# Designing a nanobody against sulfurtransferase TusA

The target is bacterial sulfurtransferase TusA.

Target sequence: MKQLELDARRLLCPLPVIKTQNKVAELSSGDLLKVICTDPGALSDIPAWARIHGHQIVESVEEGDEITITVRVGA

Starting nanobody, numbered sequentially along the chain: QVQLQESGGGLVQPGGSLRLSCAASGSISSFDAVGWYRQAPGKQREPVAISTRDGGTFYAEPVKGRFTISRDNAQNKVYLQMNSLKPEDTAVYYCWLFDLARFSSSWGQGTQVTVSS

Predicted complex (target, then binder):
């Protein structure tokens, strides 16, 4: 089980979800990916993407202008 | 179903340039993003350059400053200008479209780029 970070700050929709999809393709079931974003559109796109592809959103945190969304890679 | 066909690949010396073209059979402006991926032998397909509908661009770190994505929505074409080519740019380059509503991709057949002295 790996825990990784993905810097998607200063990227506008749909780039954060595209980068998340590309990175998750390199990962295995059970791995954690912490996606760091600044575009609030990521709060809609990433969870919707995760739902369709069978991944789990384990945490979403907003601190200042940064949004951190943690994804557990599904089977 | 939009079909994509790449052209412009080939053999080039280090430091050289190539311009890739991608012809789409339908409207590229209806997609949320268009771009180029590449796959070197034994490696995973990776993003190279992406142009979003709202005018944003993304470049992979190894190609920043050397590659430029552009598009012609009226002609349904996507281009990749590749300058200062290096041996590590050798790969099959794929044209790509992204539909955000479905989180789905459409891929071309690929065009080989080989950078070798």
């Amino acid at each position: 089980m790996k825990q990784l970070e993905l810097d998607a700050r200063r990227l506008l929709c749909p780039l954060p979800v595209i980068k998340t999809q590309n990175k998750v393709a390199e990962l295995s079931s059970g791995d954690l990916l912490k996606v760091i974003c600044t575009d609030p559109g990521a709060l809609s796109d990433i969870p919707a993407w995760a739902r369709i592809h069978g991944h789990q959103i384990v945490e979403s945190v907003e601190e200042g202008d940064e949004i951190t969304i943690t994804v557990r890679v599904g089977a | 179903q939009v079909q994509l066909q790449e052209s412009g690949g080939g053999l080039v010396q280090p430091g050289g340039s190539l311009r890739l073209s991608c012809a789409a059979s339908g409207s590229i402006s209806s997609f949320d993003a268009v771009g180029w991926y590449r796959q070197a032998p034994g490696k995973q397909r990776e993003p190279v350059a992406i142009s979003t509908r709202d005018g944003g661009t993304f470049y992979a770190e190894p190609v920043k400053g050397r590659f430029t994505i552009s598009r012609d929505n009226a002609q349904n074409k996507v281009y990749l200008q590749m300058n200062s080519l290096k041996p590590e740019d050798t790969a099959v380059y794929y044209c790509w479209l992204f539909d955000l509503a479905r989180f789905s991709s459409s891929w071309g057949q690929g065009t080989q780029v080989t950078v070798s002295s």

All structures here are computed, and every verdict on binding is a prediction drawn from them rather than a measurement.

## The CDR3 loop

Problem 1. The binder's F103 rests against target V17, A48, W49 and I52. What does F103E do?

Solution. The variant is predicted to bind far more weakly, and no reliable pose emerges. A charged carboxylate probably suits this nonpolar patch poorly. The starting sequence remains the working design.

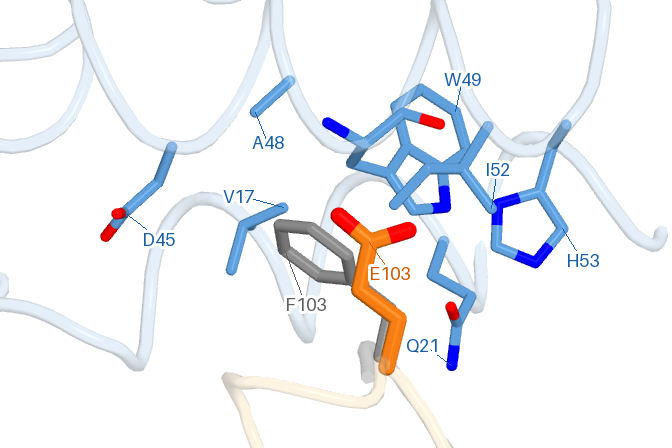
F103E overlaid on the earlier pose near target V17, A48, W49 and I52, with the old side chain gray, the new one orange and target residues blue. Throughout, dashed lines are the polar contacts of just the one model drawn; some don't hold up in repeat predictions, and the text doesn't count them.

Problem 2. In CDR3, L100 contacts target P14, and S105 grazes target Q21. How do L100F and S105T fare together?

Solution. They rank far worse and are dropped. The binder's placement becomes uncertain. A rigid ring at 100 may crowd the target, but neither substitution is tested alone.

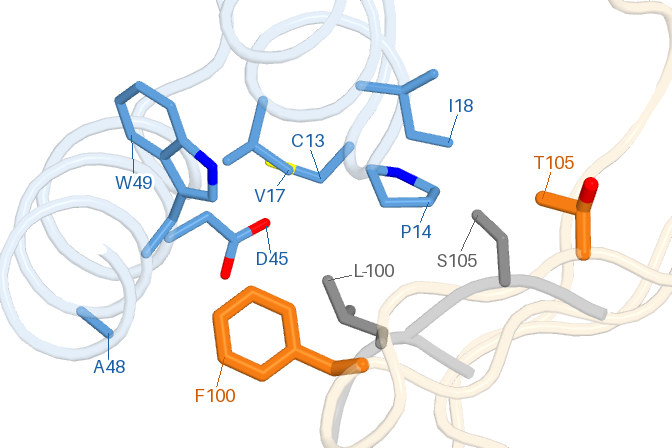
L100F and S105T near target P14, V17 and D45.

## Around target P14, L15 and I18

Problem 3. D32 in CDR1 brushes target P14, while I50 in CDR2 lies against target L15. What follows from D32N with I50L?

Solution. The result is a predicted loss, so neither is kept. Without a dependable pose, the contacts cannot say whether the lost charge or the altered branching matters.

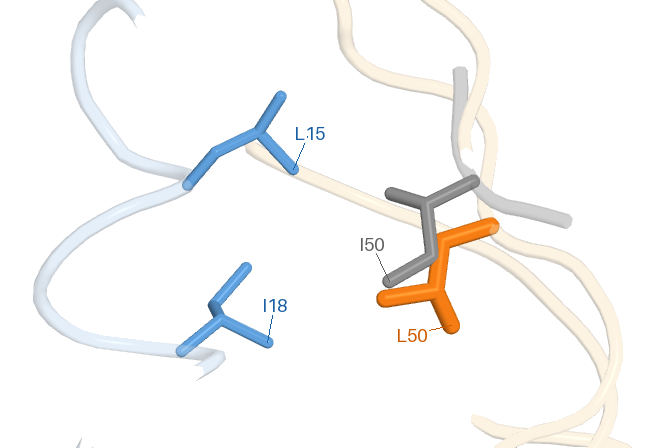
I50L beside target L15 and I18.

Problem 4. Target I18 meets binder W96 and, faintly, binder A33. What happens when A33G and W96F shrink both?

Solution. Predicted binding is about the same, and the working design stands. F96 still covers I18 and G33 still skims it, suggesting that a smaller ring can serve. Elsewhere, binder Q44 gains a hydrogen bond to target K23, binder R45 gains a salt bridge and backbone hydrogen bond to target E26, and binder F58 leaves target K19.

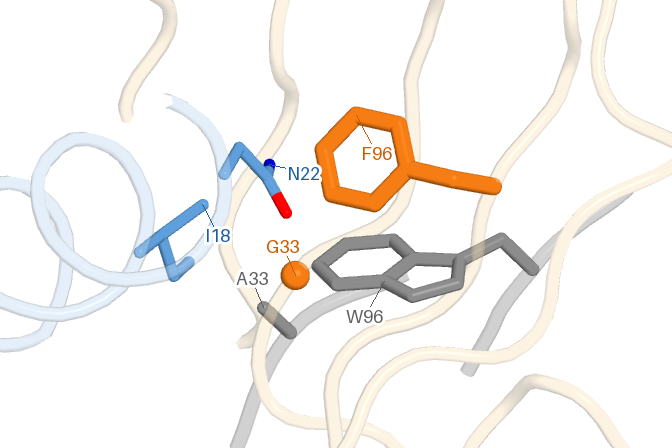
W96F and A33G with target I18 and N22.

Problem 5. The CDR3 rings W96 and F98 both press on target I18. What is the effect of W96E with F98D?

Solution. This variant is expected to be a much weaker binder and is set aside. It has no trustworthy pose. Burying neighboring negative charges against isoleucine is likely costly, though their separate effects are unknown.

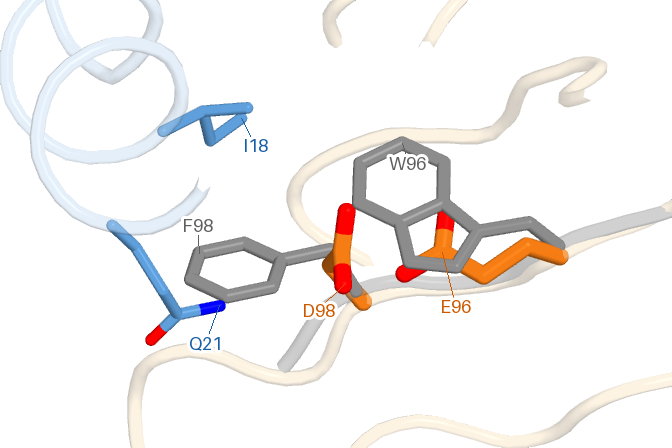
W96E and F98D overlaid on the earlier pose, by target I18 and Q21.

## CDR3 and the target helices

Problem 6. Binder L100 sits against target P14. How does L100M compare?

Solution. It is predicted to bind more tightly and becomes the working design. M100 keeps P14 and also reaches target V17 and D45. Binder F98 picks up V17, while binder F58 loses target K19. The longer, flexible side chain probably follows this surface better than branched leucine.

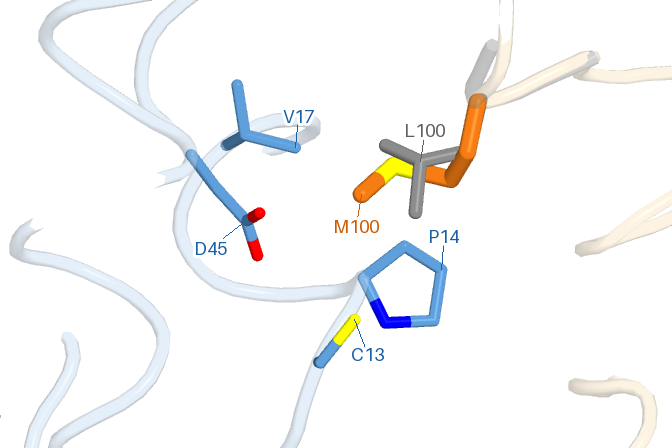
L100M among target C13, P14, V17 and D45.

Problem 7. Binder S105 only just reaches target Q21. What does S105D change?

Solution. It brings a large predicted gain and is carried forward. D105 hydrogen-bonds to Q21, and framework P47 settles against target N22. Aspartate extends farther than serine and plausibly places an acceptor where the glutamine amide can use it.

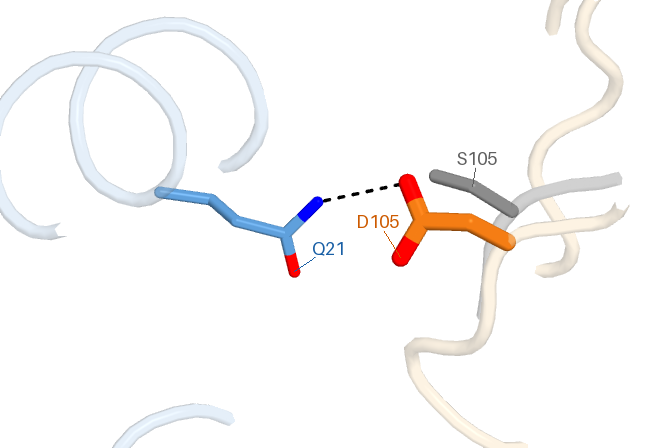
S105D next to target Q21.

Problem 8. Binder F98 touches target V17 and I18, and binder D105 bonds to target Q21. How does F98W with D105E rank?

Solution. The pair ranks far worse and is discarded. E105 keeps the hydrogen bond, while W98 contacts target P14, I18 and Q21 but loses V17. Binder F103 also loses a backbone hydrogen bond to target H53. Either larger side chain might displace the loop.

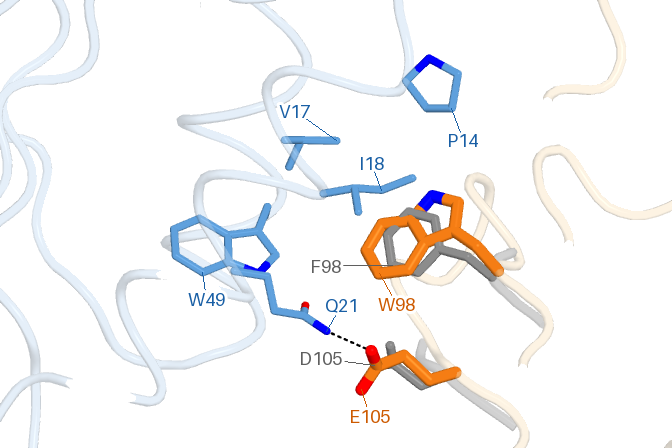
F98W and D105E with target P14, V17, I18 and Q21.

Problem 9. Besides its backbone bond to target H53, binder F103 contacts target V17, D45, A48, W49 and I52. What comes of F103Q?

Solution. It is predicted to diminish binding sharply, so F103 stays. No convincing pose is found. Since neutral glutamine suffers as glutamate does, losing the nonpolar ring is a likelier cause than charge alone.

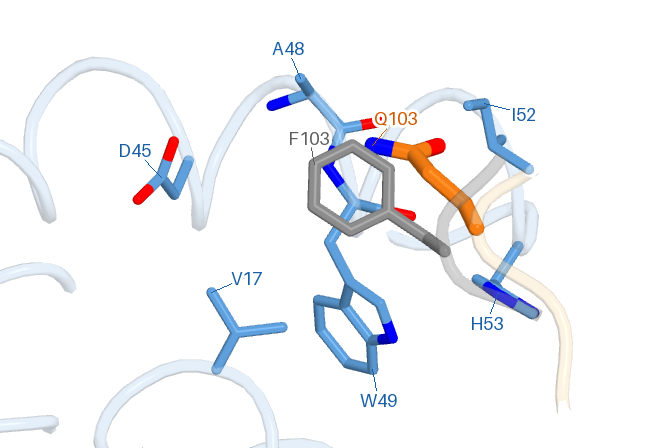
F103Q overlaid on the earlier pose, near target V17, W49, I52 and H53.

## CDR2 and the interface rim

Problem 10. Binder I50 now only skims target L15 and I18, and binder R102 grazes target I52. What do I50L and R102L do?

Solution. The ranking hardly moves, and neither is adopted. L50 brushes I18, and L102 brushes I52. Such marginal contacts probably contribute little. This hints that D32N matters in step 3, although the backgrounds differ.

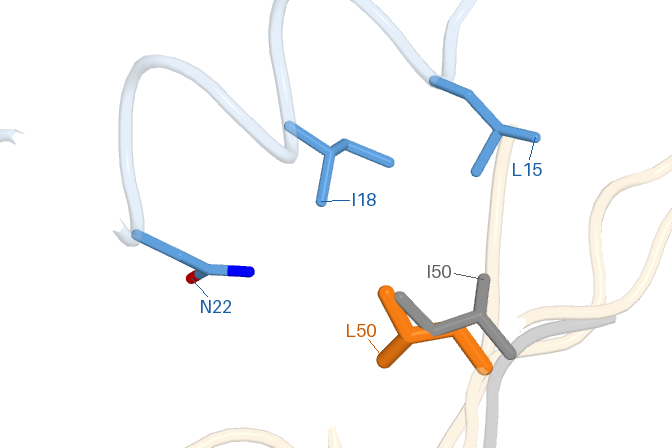
I50L with target L15, I18 and N22.

Problem 11. T52 in CDR2 nestles against target P14 and L15. How does T52Y fare?

Solution. A large predicted loss leaves T52 in place. The complex cannot be modeled with confidence; tyrosine may simply be too bulky for the space threonine occupies.

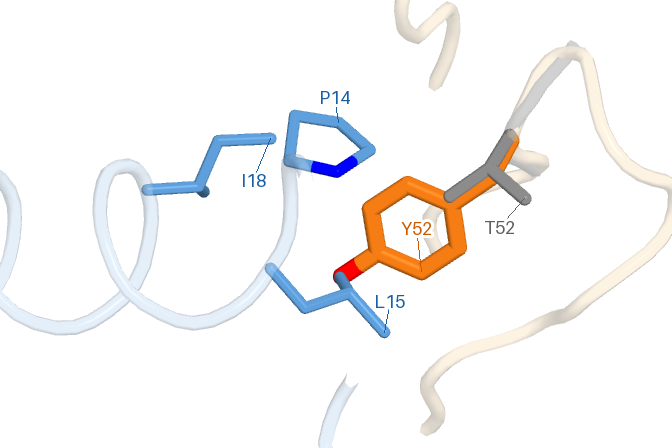
T52Y overlaid on the earlier pose, beside target P14, L15 and I18.

Problem 12. Binder A101 has no consistent target contact, and binder R102 lightly touches target I52. What results from A101K with R102M?

Solution. The pair is predicted to boost binding, and both join the working design. K101 finds no lasting partner, while M102 grazes target I52 and H53. These sparse contacts do not explain the gain, and neither substitution can be credited alone.

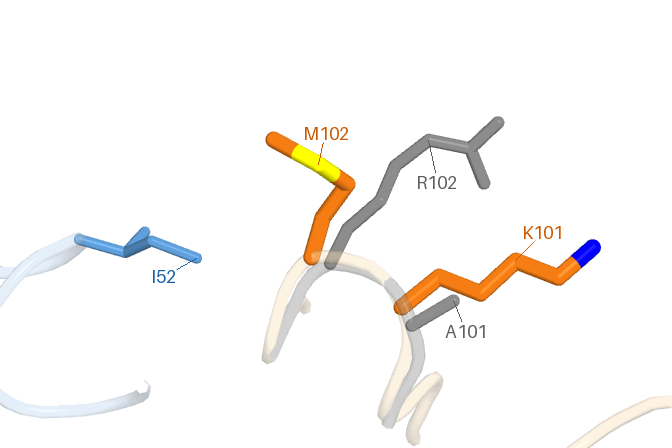
A101K and R102M shown with target I52.

## The aromatic contacts of CDR2 and CDR3

Problem 13. Binder F103 spans target V17, D45, A48, W49 and I52, with a backbone hydrogen bond to H53. What does F103T do?

Solution. Binding is predicted to be far weaker, and F103 is retained. T103 keeps W49 and the backbone bond and adds a hydrogen bond to H53, but loses the other packing. Binder F98 gains target P14. These additions apparently cannot replace the ring's broad coverage.

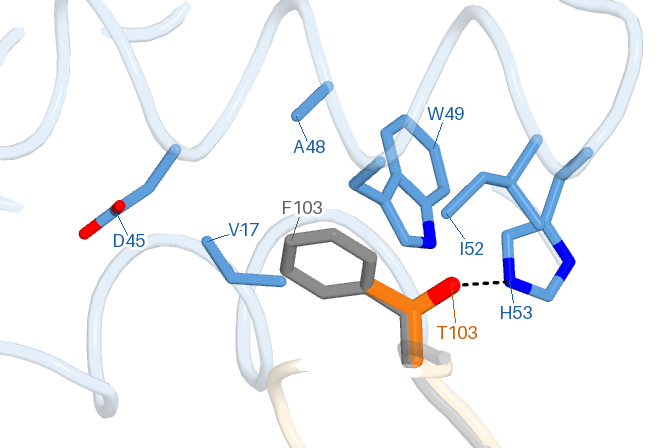
F103T among target V17, A48, W49, I52 and H53.

Problem 14. Binder A33 lies at the edge of target P14 and I18, and binder F58 leans on target L15. How do A33P and F58I rank together?

Solution. They rank much worse and are not kept. No pose is well supported. Proline could distort CDR1, or isoleucine could cover L15 poorly; this step cannot separate the two.

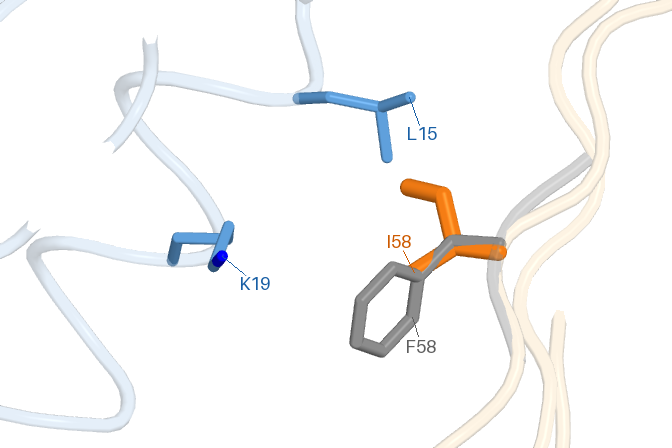
F58I overlaid on the earlier pose, by target L15 and K19.

Problem 15. Binder F98 lies across target V17 and I18. What is the effect of F98V?

Solution. The variant is expected to be a far weaker binder, so F98 remains. Its position on the target is unresolved. Valine is nonpolar but probably too short to fill the ring's place.

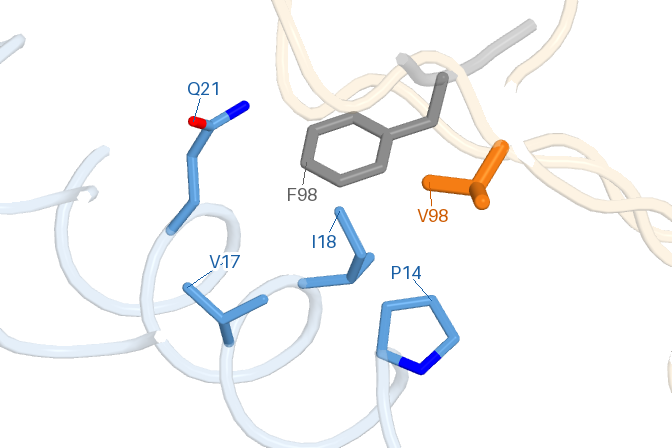
F98V near target P14, V17, I18 and Q21.

Problem 16. With binder F98 on target V17 and I18, and binder D105 bonded to target Q21, what follows from F98M and D105S?

Solution. The predicted loss is large, and the working design is unchanged. M98 holds only I18, and S105 merely brushes Q21. Undoing the gain of step 7 likely contributes, while methionine's share is not isolated.

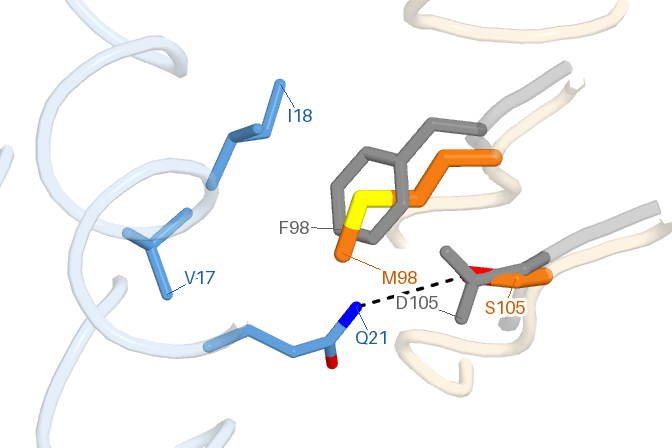
F98M and D105S with target V17, I18 and Q21.

## The whole interface

The best design carries L100M, A101K, R102M and S105D. It ranks far better than the start, and its interface is modeled with confidence.

Final sequence: QVQLQESGGGLVQPGGSLRLSCAASGSISSFDAVGWYRQAPGKQREPVAISTRDGGTFYAEPVKGRFTISRDNAQNKVYLQMNSLKPEDTAVYYCWLFDMKMFSDSWGQGTQVTVSS

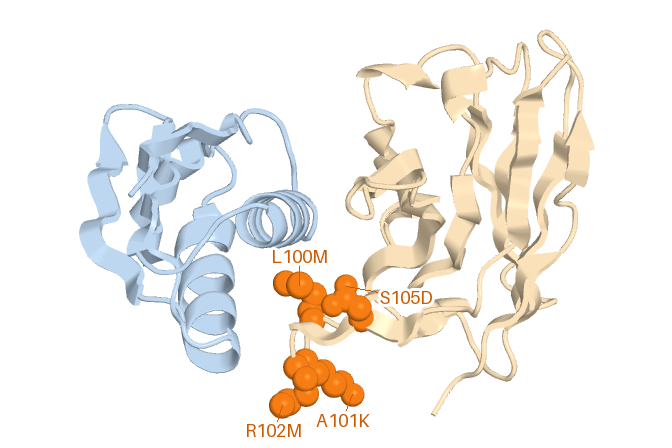
The final complex, with the target pale blue, the binder pale orange and side chains that differ from the start as orange spheres.

The predictions favor a nonpolar CDR3 core. Binder F103 covers the target patch around V17, A48, W49 and I52, and binder F98 bridges target V17 and I18. Position 96 appears to accept either tryptophan or phenylalanine against I18. Beside this core, flexible methionine at 100 reaches target P14, V17 and D45, and aspartate at 105 hydrogen-bonds to target Q21. K101 and M102 are favored as a pair, for unclear reasons.

Outside CDR3, the favored binder keeps compact T52 against target P14 and L15, with F58 also on L15. Framework Y37 and P47 meet target N22, and framework Q44 meets target E26, though no step varies them.

The predictions argue against polar or charged replacements at 103, valine at 98 and tyrosine at 52. With less certainty about individual causes, they also disfavor acids at 96 and 98 and the pairs containing D32N, L100F, F98W, F98M or A33P with F58I.